Substitutions in a nanobody against an archaeal ArsR-type protein

The target is an HTH arsR-type domain-containing protein from unclassified Archaea.

Target sequence: MLGLDLYNVDEQKKFLKELDMLECLTQKRIEIIRAIASSQPKSIRALSRLLERNIKNVFEDLLLLERNNFISFHEEGKNRQPIIRVRKIVFYFNNKGGEHGGQG

Starting nanobody, numbered sequentially along the chain: EVQLLESGGGLVQPGGSLRLSCAASGRLDDLISMAWFRQAPGKERELVSEIIGEGNLLYADSVKGRFTISRDNSKNTLYLQMNSLKPEDTAVYYCNAIILDGDDSVRYWGQGTLVTVSS

All structures and binding effects here come from computation, not measurement.

Hypothetically, would p.Asp101Arg + p.Ser105Gly make the starting nanobody worse or better at binding? In its CDR3 loop, Asp101 has no lasting contact with the target, while Ser105 rests against target Phe59 and hydrogen-bonds to Arg80.

Better, by prediction, and this becomes the working design. Arg101 also finds no stable partner. Gly105 bonds to target Arg80 through its backbone, and binder Asp104 gains a salt bridge to that arginine. Glycine may let the loop settle closer, though this design alone cannot separate the substitutions.

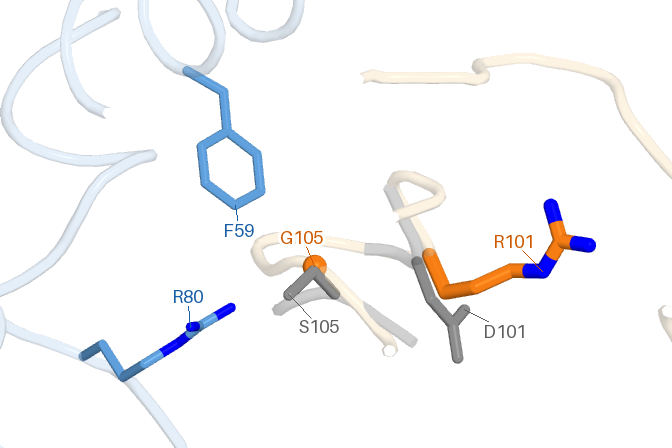
The p.Asp101Arg + p.Ser105Gly sites, with old side chains in gray, new ones in orange, and target Phe59 and Arg80 in blue. Throughout, dashed lines are the polar contacts of just the one model drawn; the discussion ignores those that don't recur across predictions.

Is p.Asp30Asn + p.Ile52Lys an upgrade? Asp30 in CDR1 only grazes target Lys56, whereas Ile52 in CDR2 lies against the target's helical residues Glu60, Leu63 and Leu64.

No, it is a large predicted downgrade. The nanobody cannot be placed reliably on the target, so there are no new contacts to interpret. Putting a charge against the leucines is a plausible cause, but a contribution from Asn30 cannot be excluded.

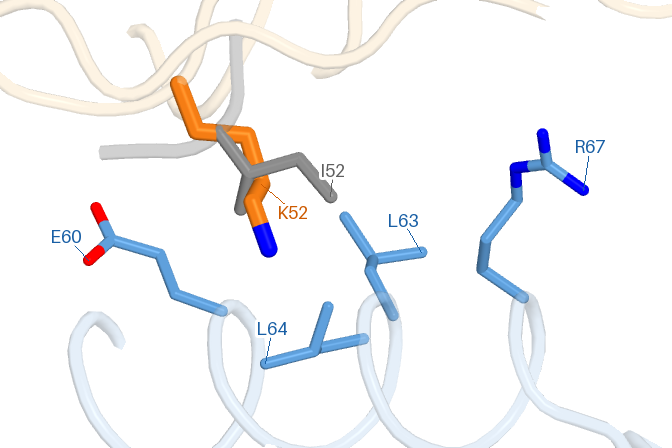
The p.Ile52Lys substitution with target Glu60, Leu63, Leu64 and Arg67.

Does p.Leu58Arg, which replaces a CDR2 leucine resting against target Arg67, make a better or a worse binder?

A worse binder is predicted. Arg58 hydrogen-bonds to target Asn68 and gives up the contact with Arg67. Leucine can lie along the hydrocarbon part of an arginine, while another positive side chain is probably a less welcome neighbor.

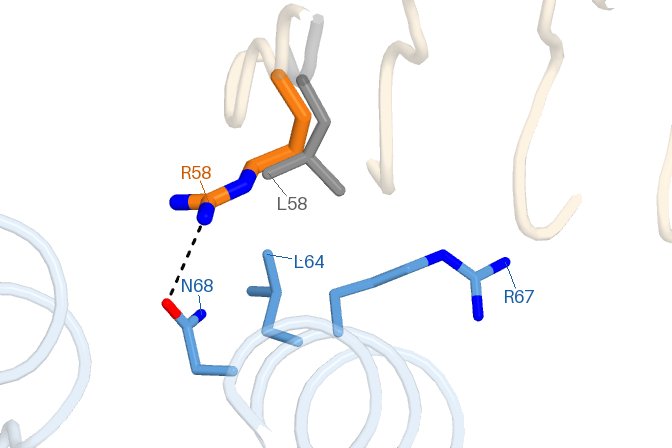
The p.Leu58Arg substitution with target Leu64, Arg67 and Asn68.

Relative to the working design, is the p.Glu50Lys variant a tighter or a looser binder? Glu50, in CDR2, forms a salt bridge with target Arg67.

Much looser, as modelled. Lys50 makes no consistent contact, and binder Arg107 now sits near target Arg80 instead of Arg67. The likely cost is losing the salt bridge while adding positive charge to face an already positive patch.

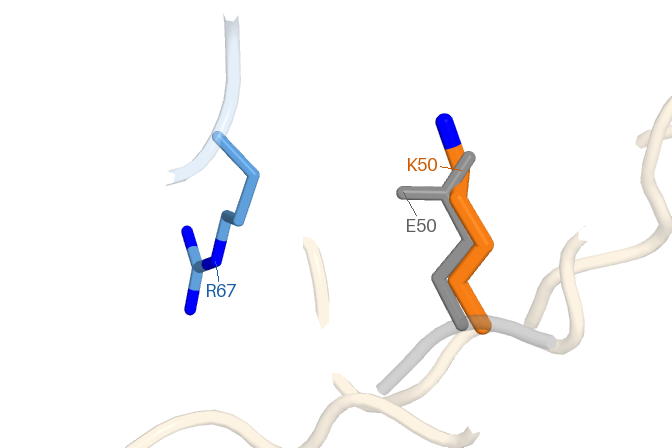
The p.Glu50Lys substitution with target Arg67.

Would p.Gly53Met, at a CDR2 position that just brushes target Glu60, make binding worse or better?

Worse, according to the prediction. For all its added length, Met53 makes only glancing contact with target Lys56 and Glu60. The contacts do not explain the loss, although the loop may need glycine's small size or backbone freedom.

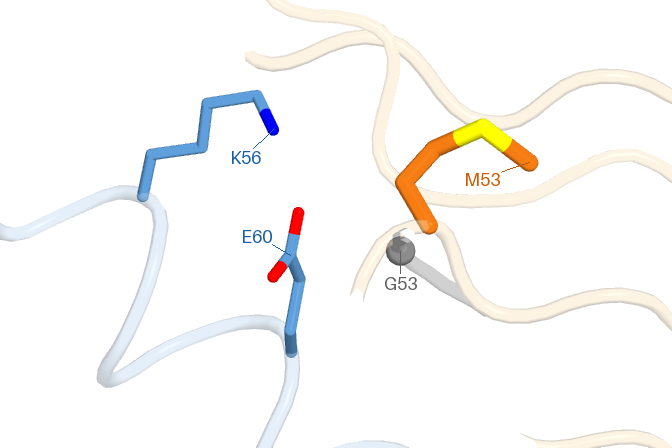
The p.Gly53Met substitution with target Lys56 and Glu60.

Is p.Gly53Tyr + p.Gly105Pro an upgrade? Binder Gly53 lightly meets target Glu60, and the backbone of Gly105 hydrogen-bonds to target Arg80.

No, the computed result is a severe downgrade. Tyr53 leans on target Glu60, and Pro105 presses against Phe59 and Arg80 without the hydrogen bond. Binder Asp30 and Asp103 gain contact with target Lys56 and Ile55, respectively, but binder Leu100 leaves Phe59 and binder Asp104 loses its salt bridge to Arg80. Proline is rigid and lacks a backbone NH, so it may distort CDR3, though either substitution could be responsible.

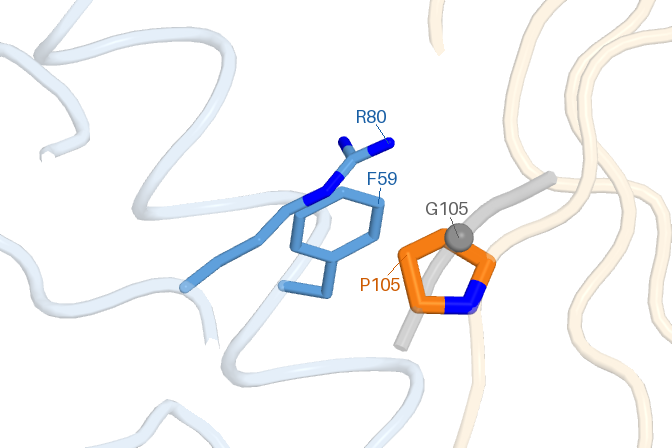
The p.Gly105Pro substitution with target Phe59 and Arg80.

Does p.Asp103Gly yield a better or a worse binder? Asp103, in CDR3, lies against target Arg45 and forms a salt bridge with it.

Neither; predicted binding stays comparable, and the working design keeps Asp103. Gly103 merely skims target Ile44, Arg45 and Ile55. The salt bridge apparently adds little overall, as can happen when water solvates the separate charges well.

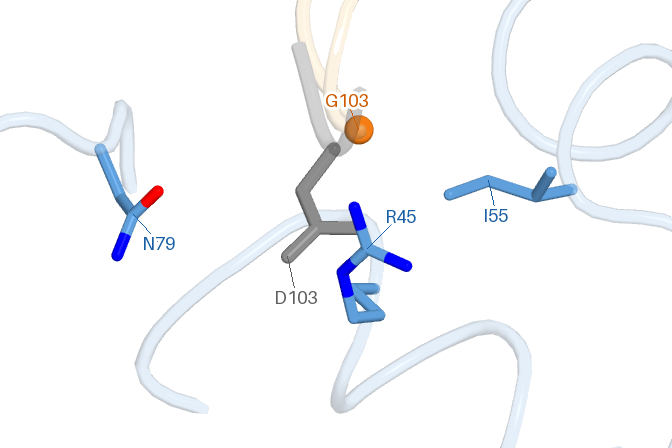
The p.Asp103Gly substitution with target Arg45, Ile55 and Asn79.

Compared with the working design, does p.Ser33Arg + p.Ile98Thr bind more tightly or more loosely? Ser33 in CDR1 scarcely reaches target Leu63, and Ile98 in CDR3 sits against target Phe59.

Far more loosely, by prediction. Arg33 now lies against Leu63, and Thr98 still meets Phe59. Binder Glu50 adds close contact with target Arg67, while binder Arg107 trades the vicinity of Arg67 for that of Arg80. Both substitutions bring more polarity to a hydrophobic patch, which may be the trouble, but their effects cannot be separated.

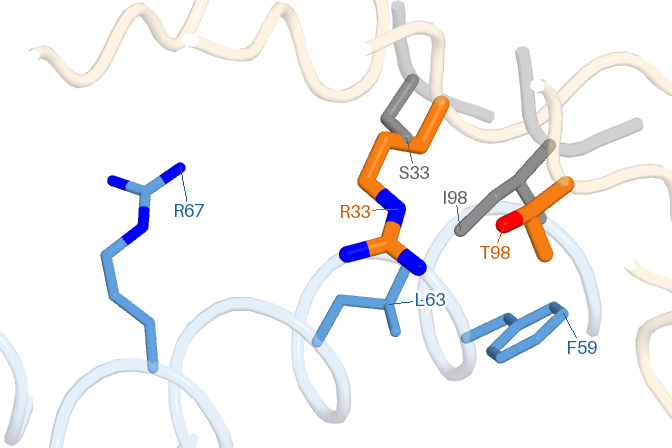
The p.Ser33Arg + p.Ile98Thr substitutions with target Phe59, Leu63 and Arg67.

Hypothetically, would p.Leu100Ile make binding worse or better? Leu100, in CDR3, nestles against Ile55, Lys56 and Phe59 on a target helix.

Worse, as computed. Ile100 touches the same residues, but target Lys56 loses both a hydrogen bond with the backbone of binder Leu31 and its contact with binder Ile32. The same bulk in a different shape may unsettle the neighboring CDR1.

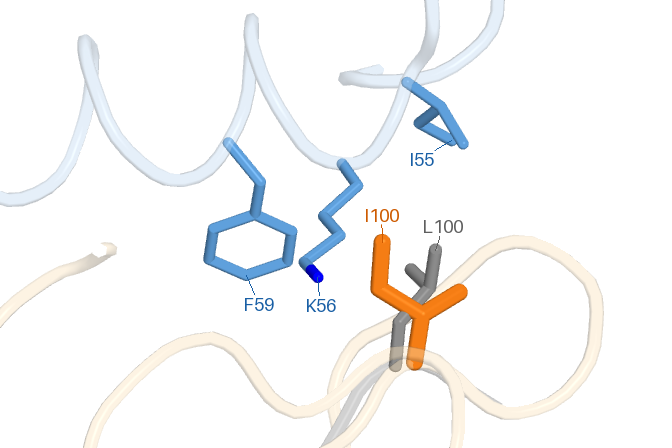
The p.Leu100Ile substitution with target Ile55, Lys56 and Phe59.

Is p.Leu100Thr, replacing that same leucine against target Ile55, Lys56 and Phe59, an upgrade?

Yes, a predicted upgrade, and it joins the working design. Thr100 retains only the Lys56 contact. Binder Asp104 gains contact with target Ser43 and a hydrogen bond to the Ile44 backbone, and binder Leu47 meets target Arg67. Binder Asp103 lets go of target Arg45, and the bond from binder Leu31 is lost again, so that bond seems dispensable. Threonine branches like isoleucine but is smaller, suggesting that reduced bulk lets CDR3 reseat around Asp104.

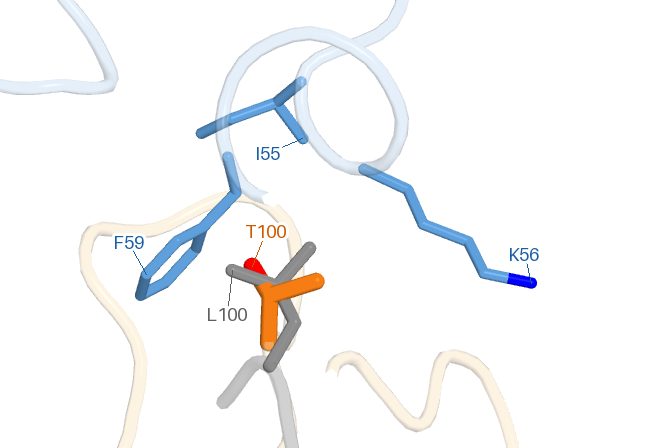
The p.Leu100Thr substitution with target Ile55, Lys56 and Phe59.

Does p.Arg107Thr turn the nanobody into a better or a worse binder? In the working design, Arg107 of CDR3 lies near target Arg67 and Arg80.

A better binder is predicted, and the substitution is carried forward. Thr107 hydrogen-bonds to Arg80. Binder Leu58 gains contact with target Leu64, as does binder Thr100 with target Phe59, while binder Leu47 leaves Arg67. The benefit probably comes from exchanging charge repulsion for a neutral hydrogen-bonding partner.

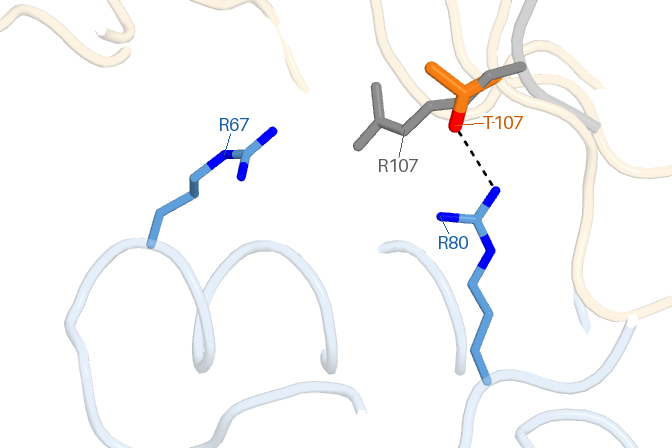
The p.Arg107Thr substitution with target Arg67 and Arg80.

Relative to this working design, is the p.Val106Glu variant tighter or looser? Val106, in CDR3, has only marginal contact with target Arg80.

Neither; expected affinity is about the same, and Val106 stays. Glu106 likewise only grazes Arg80 and forms no salt bridge. An opposite charge nearby seems to offer little unless it is positioned to pair.

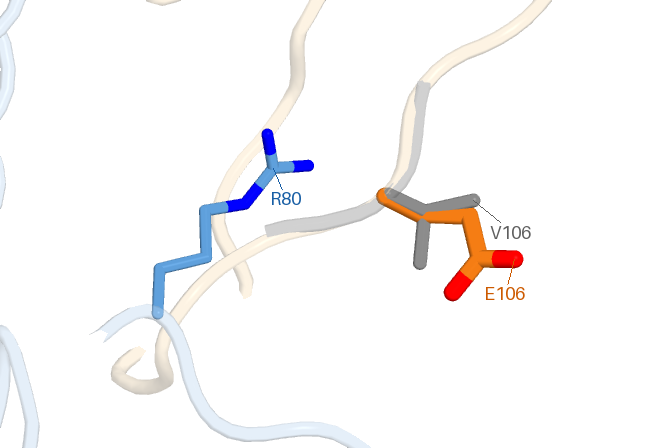
The p.Val106Glu substitution with target Arg80.

Would p.Asp104Tyr make the nanobody worse or better at binding? Asp104 of CDR3 fits among target Ser43, Ile44, Asn79 and Arg80. It hydrogen-bonds to the backbones of target Ile44, Arg45 and Arg80, and its own backbone also bonds to Arg80.

Much worse, by prediction. Tyr104 abandons that network and rests against target Lys78, while binder Asp103 regains contact with Arg45. A small carboxylate suits the backbone NH groups exposed at the start of a helix, and an aromatic ring probably can neither fit there nor replace those bonds.

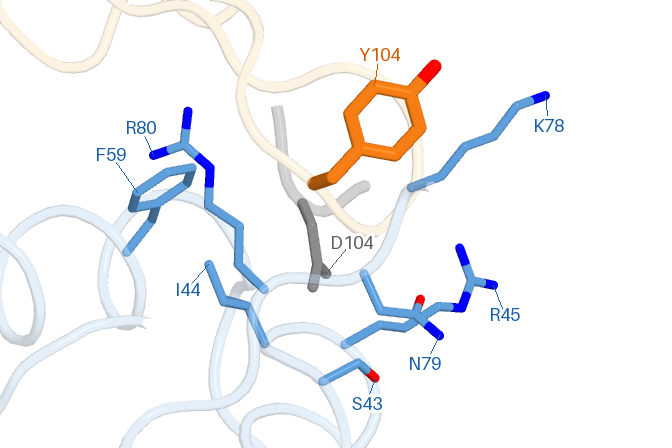
The p.Asp104Tyr substitution with target Ser43, Ile44, Arg45, Lys78, Asn79 and Arg80.

Is p.Ile32Tyr an upgrade for a CDR1 residue that sits against target Lys56, Phe59 and Glu60?

No, it is modelled as a major downgrade. Tyr32 still touches Lys56 and Phe59 and adds a hydrogen bond to the Lys56 backbone. However, it loses Glu60, and binder Thr100 parts from Phe59. The ring may be too large for the site, costing more than the new bond repays.

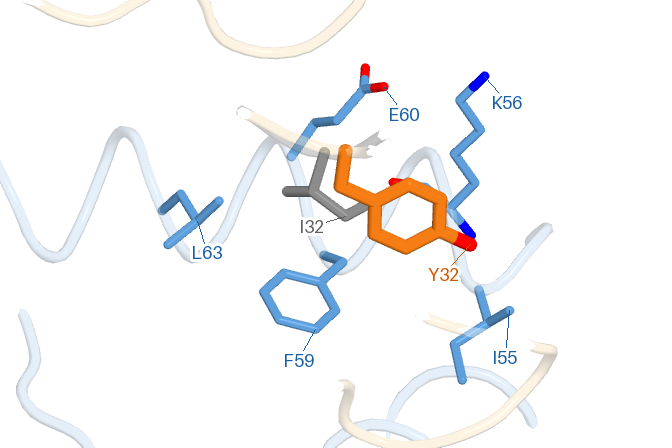
The p.Ile32Tyr substitution with target Ile55, Lys56, Phe59, Glu60 and Leu63.

Does p.Gly105Val + p.Thr107Arg produce a better or a worse binder? Both existing CDR3 residues hydrogen-bond to target Arg80, the glycine through its backbone.

A far worse binder is expected. Val105 meets target Phe59, Arg107 sits near the like charge of target Arg67, and neither bonds to Arg80. Binder Ile32, Leu58 and Asp104 lose contact with target Lys56, Leu64 and Ser43, respectively, although binder Asp103 recovers its salt bridge to Arg45. Restoring arginine undoes an earlier gain, and valine may add crowding.

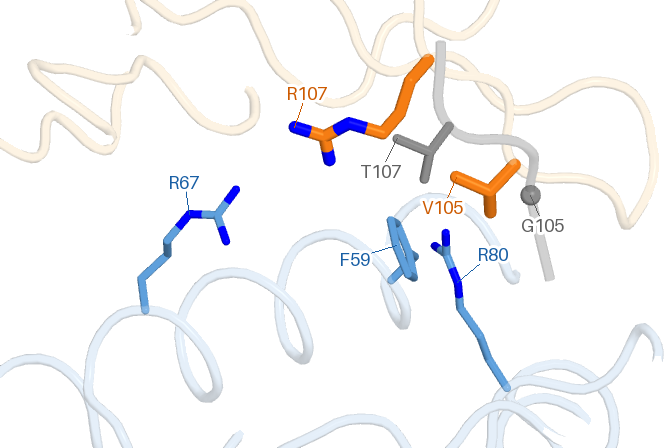
The p.Gly105Val + p.Thr107Arg substitutions with target Phe59, Arg67 and Arg80.

Against the working design, is p.Asn56Lys + p.Asp104Phe a tighter or a looser binder? Asn56 in CDR2 touches target Leu64, and binder Asp104 holds its network with target Ser43, Ile44, Arg45, Asn79 and Arg80.

Much looser, as computed. Lys56 on the binder keeps the Leu64 contact but approaches the positive target Arg29. Phe104 lies against target Lys78 and Asn79 without the aspartate's hydrogen bonds, and binder Asp103 again pairs with Arg45. Given the tyrosine result, losing Asp104 could suffice to explain this, leaving the lysine's share uncertain.

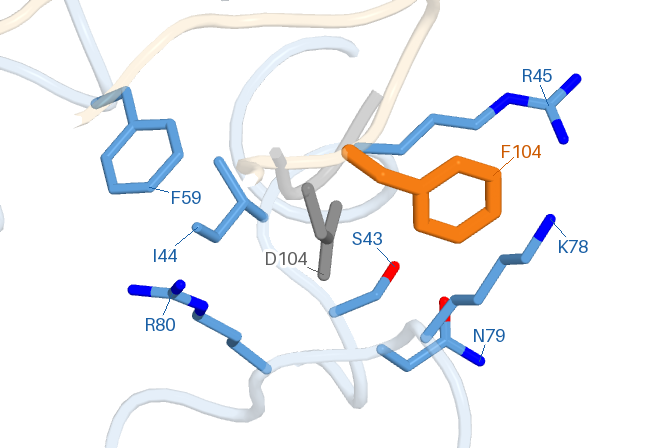
The p.Asp104Phe substitution with target Ser43, Ile44, Arg45, Lys78, Asn79 and Arg80.

Hypothetically, would p.Gly105Ser make binding worse or better? It restores the starting residue where the glycine backbone now bonds to target Arg80.

Far worse, by prediction, so glycine stays. Ser105 touches target Phe59 and bonds to Arg80, binder Asn56 bonds to target Arg29, and binder Asp103 bridges to Arg45. Yet binder Ile98 leaves Phe59, and Asp104 loses its contact with target Ser43 and its bond to the Ile44 backbone. With position 105 now isolated, even a small side chain appears to keep CDR3 from seating fully.

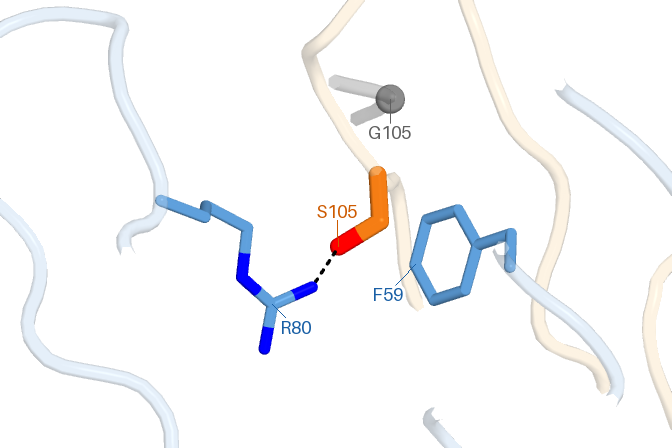
The p.Gly105Ser substitution with target Phe59 and Arg80.

The best design overall carries p.Leu100Thr + p.Asp101Arg + p.Ser105Gly + p.Arg107Thr. It is predicted to bind far better than the starting nanobody, and its interface is modelled with confidence.

Final sequence: EVQLLESGGGLVQPGGSLRLSCAASGRLDDLISMAWFRQAPGKERELVSEIIGEGNLLYADSVKGRFTISRDNSKNTLYLQMNSLKPEDTAVYYCNAIITRGDDGVTYWGQGTLVTVSS

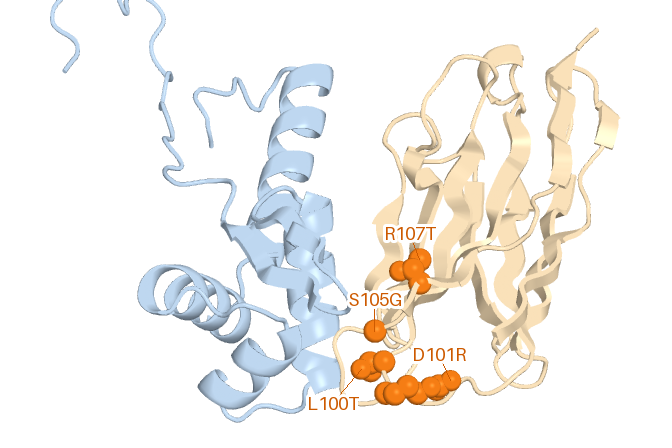
The whole final complex, with the target in pale blue, the binder in pale orange and side chains that differ from the start as orange spheres.

Against this target, the predictions favor a CDR3 anchored by Asp104, whose carboxylate engages the backbones of target Ile44, Arg45 and Arg80. They favor glycine at binder position 105, a small side chain such as threonine at 100, and a neutral hydrogen-bonding residue at 107. Binder positions 103 and 106 tolerate the substitutions tried, and Arg101 has no demonstrated benefit of its own.

Along the target helix bearing Phe59, Leu63 and Leu64, the predictions favor medium-sized aliphatic side chains at binder positions 32, 52, 58 and 98, though the evidence for 52 and 98 comes from paired substitutions. Binder Glu50 supplies the negative partner for target Arg67. In the final model, binder Asn56 also touches target Leu64 and framework Asp61 pairs with target Lys17, but neither is tested alone.

The predictions disfavor positive charges near target Arg67 and Arg80, aromatic rings at binder positions 32 and 104, and the larger residues tried in place of Gly53 and Gly105.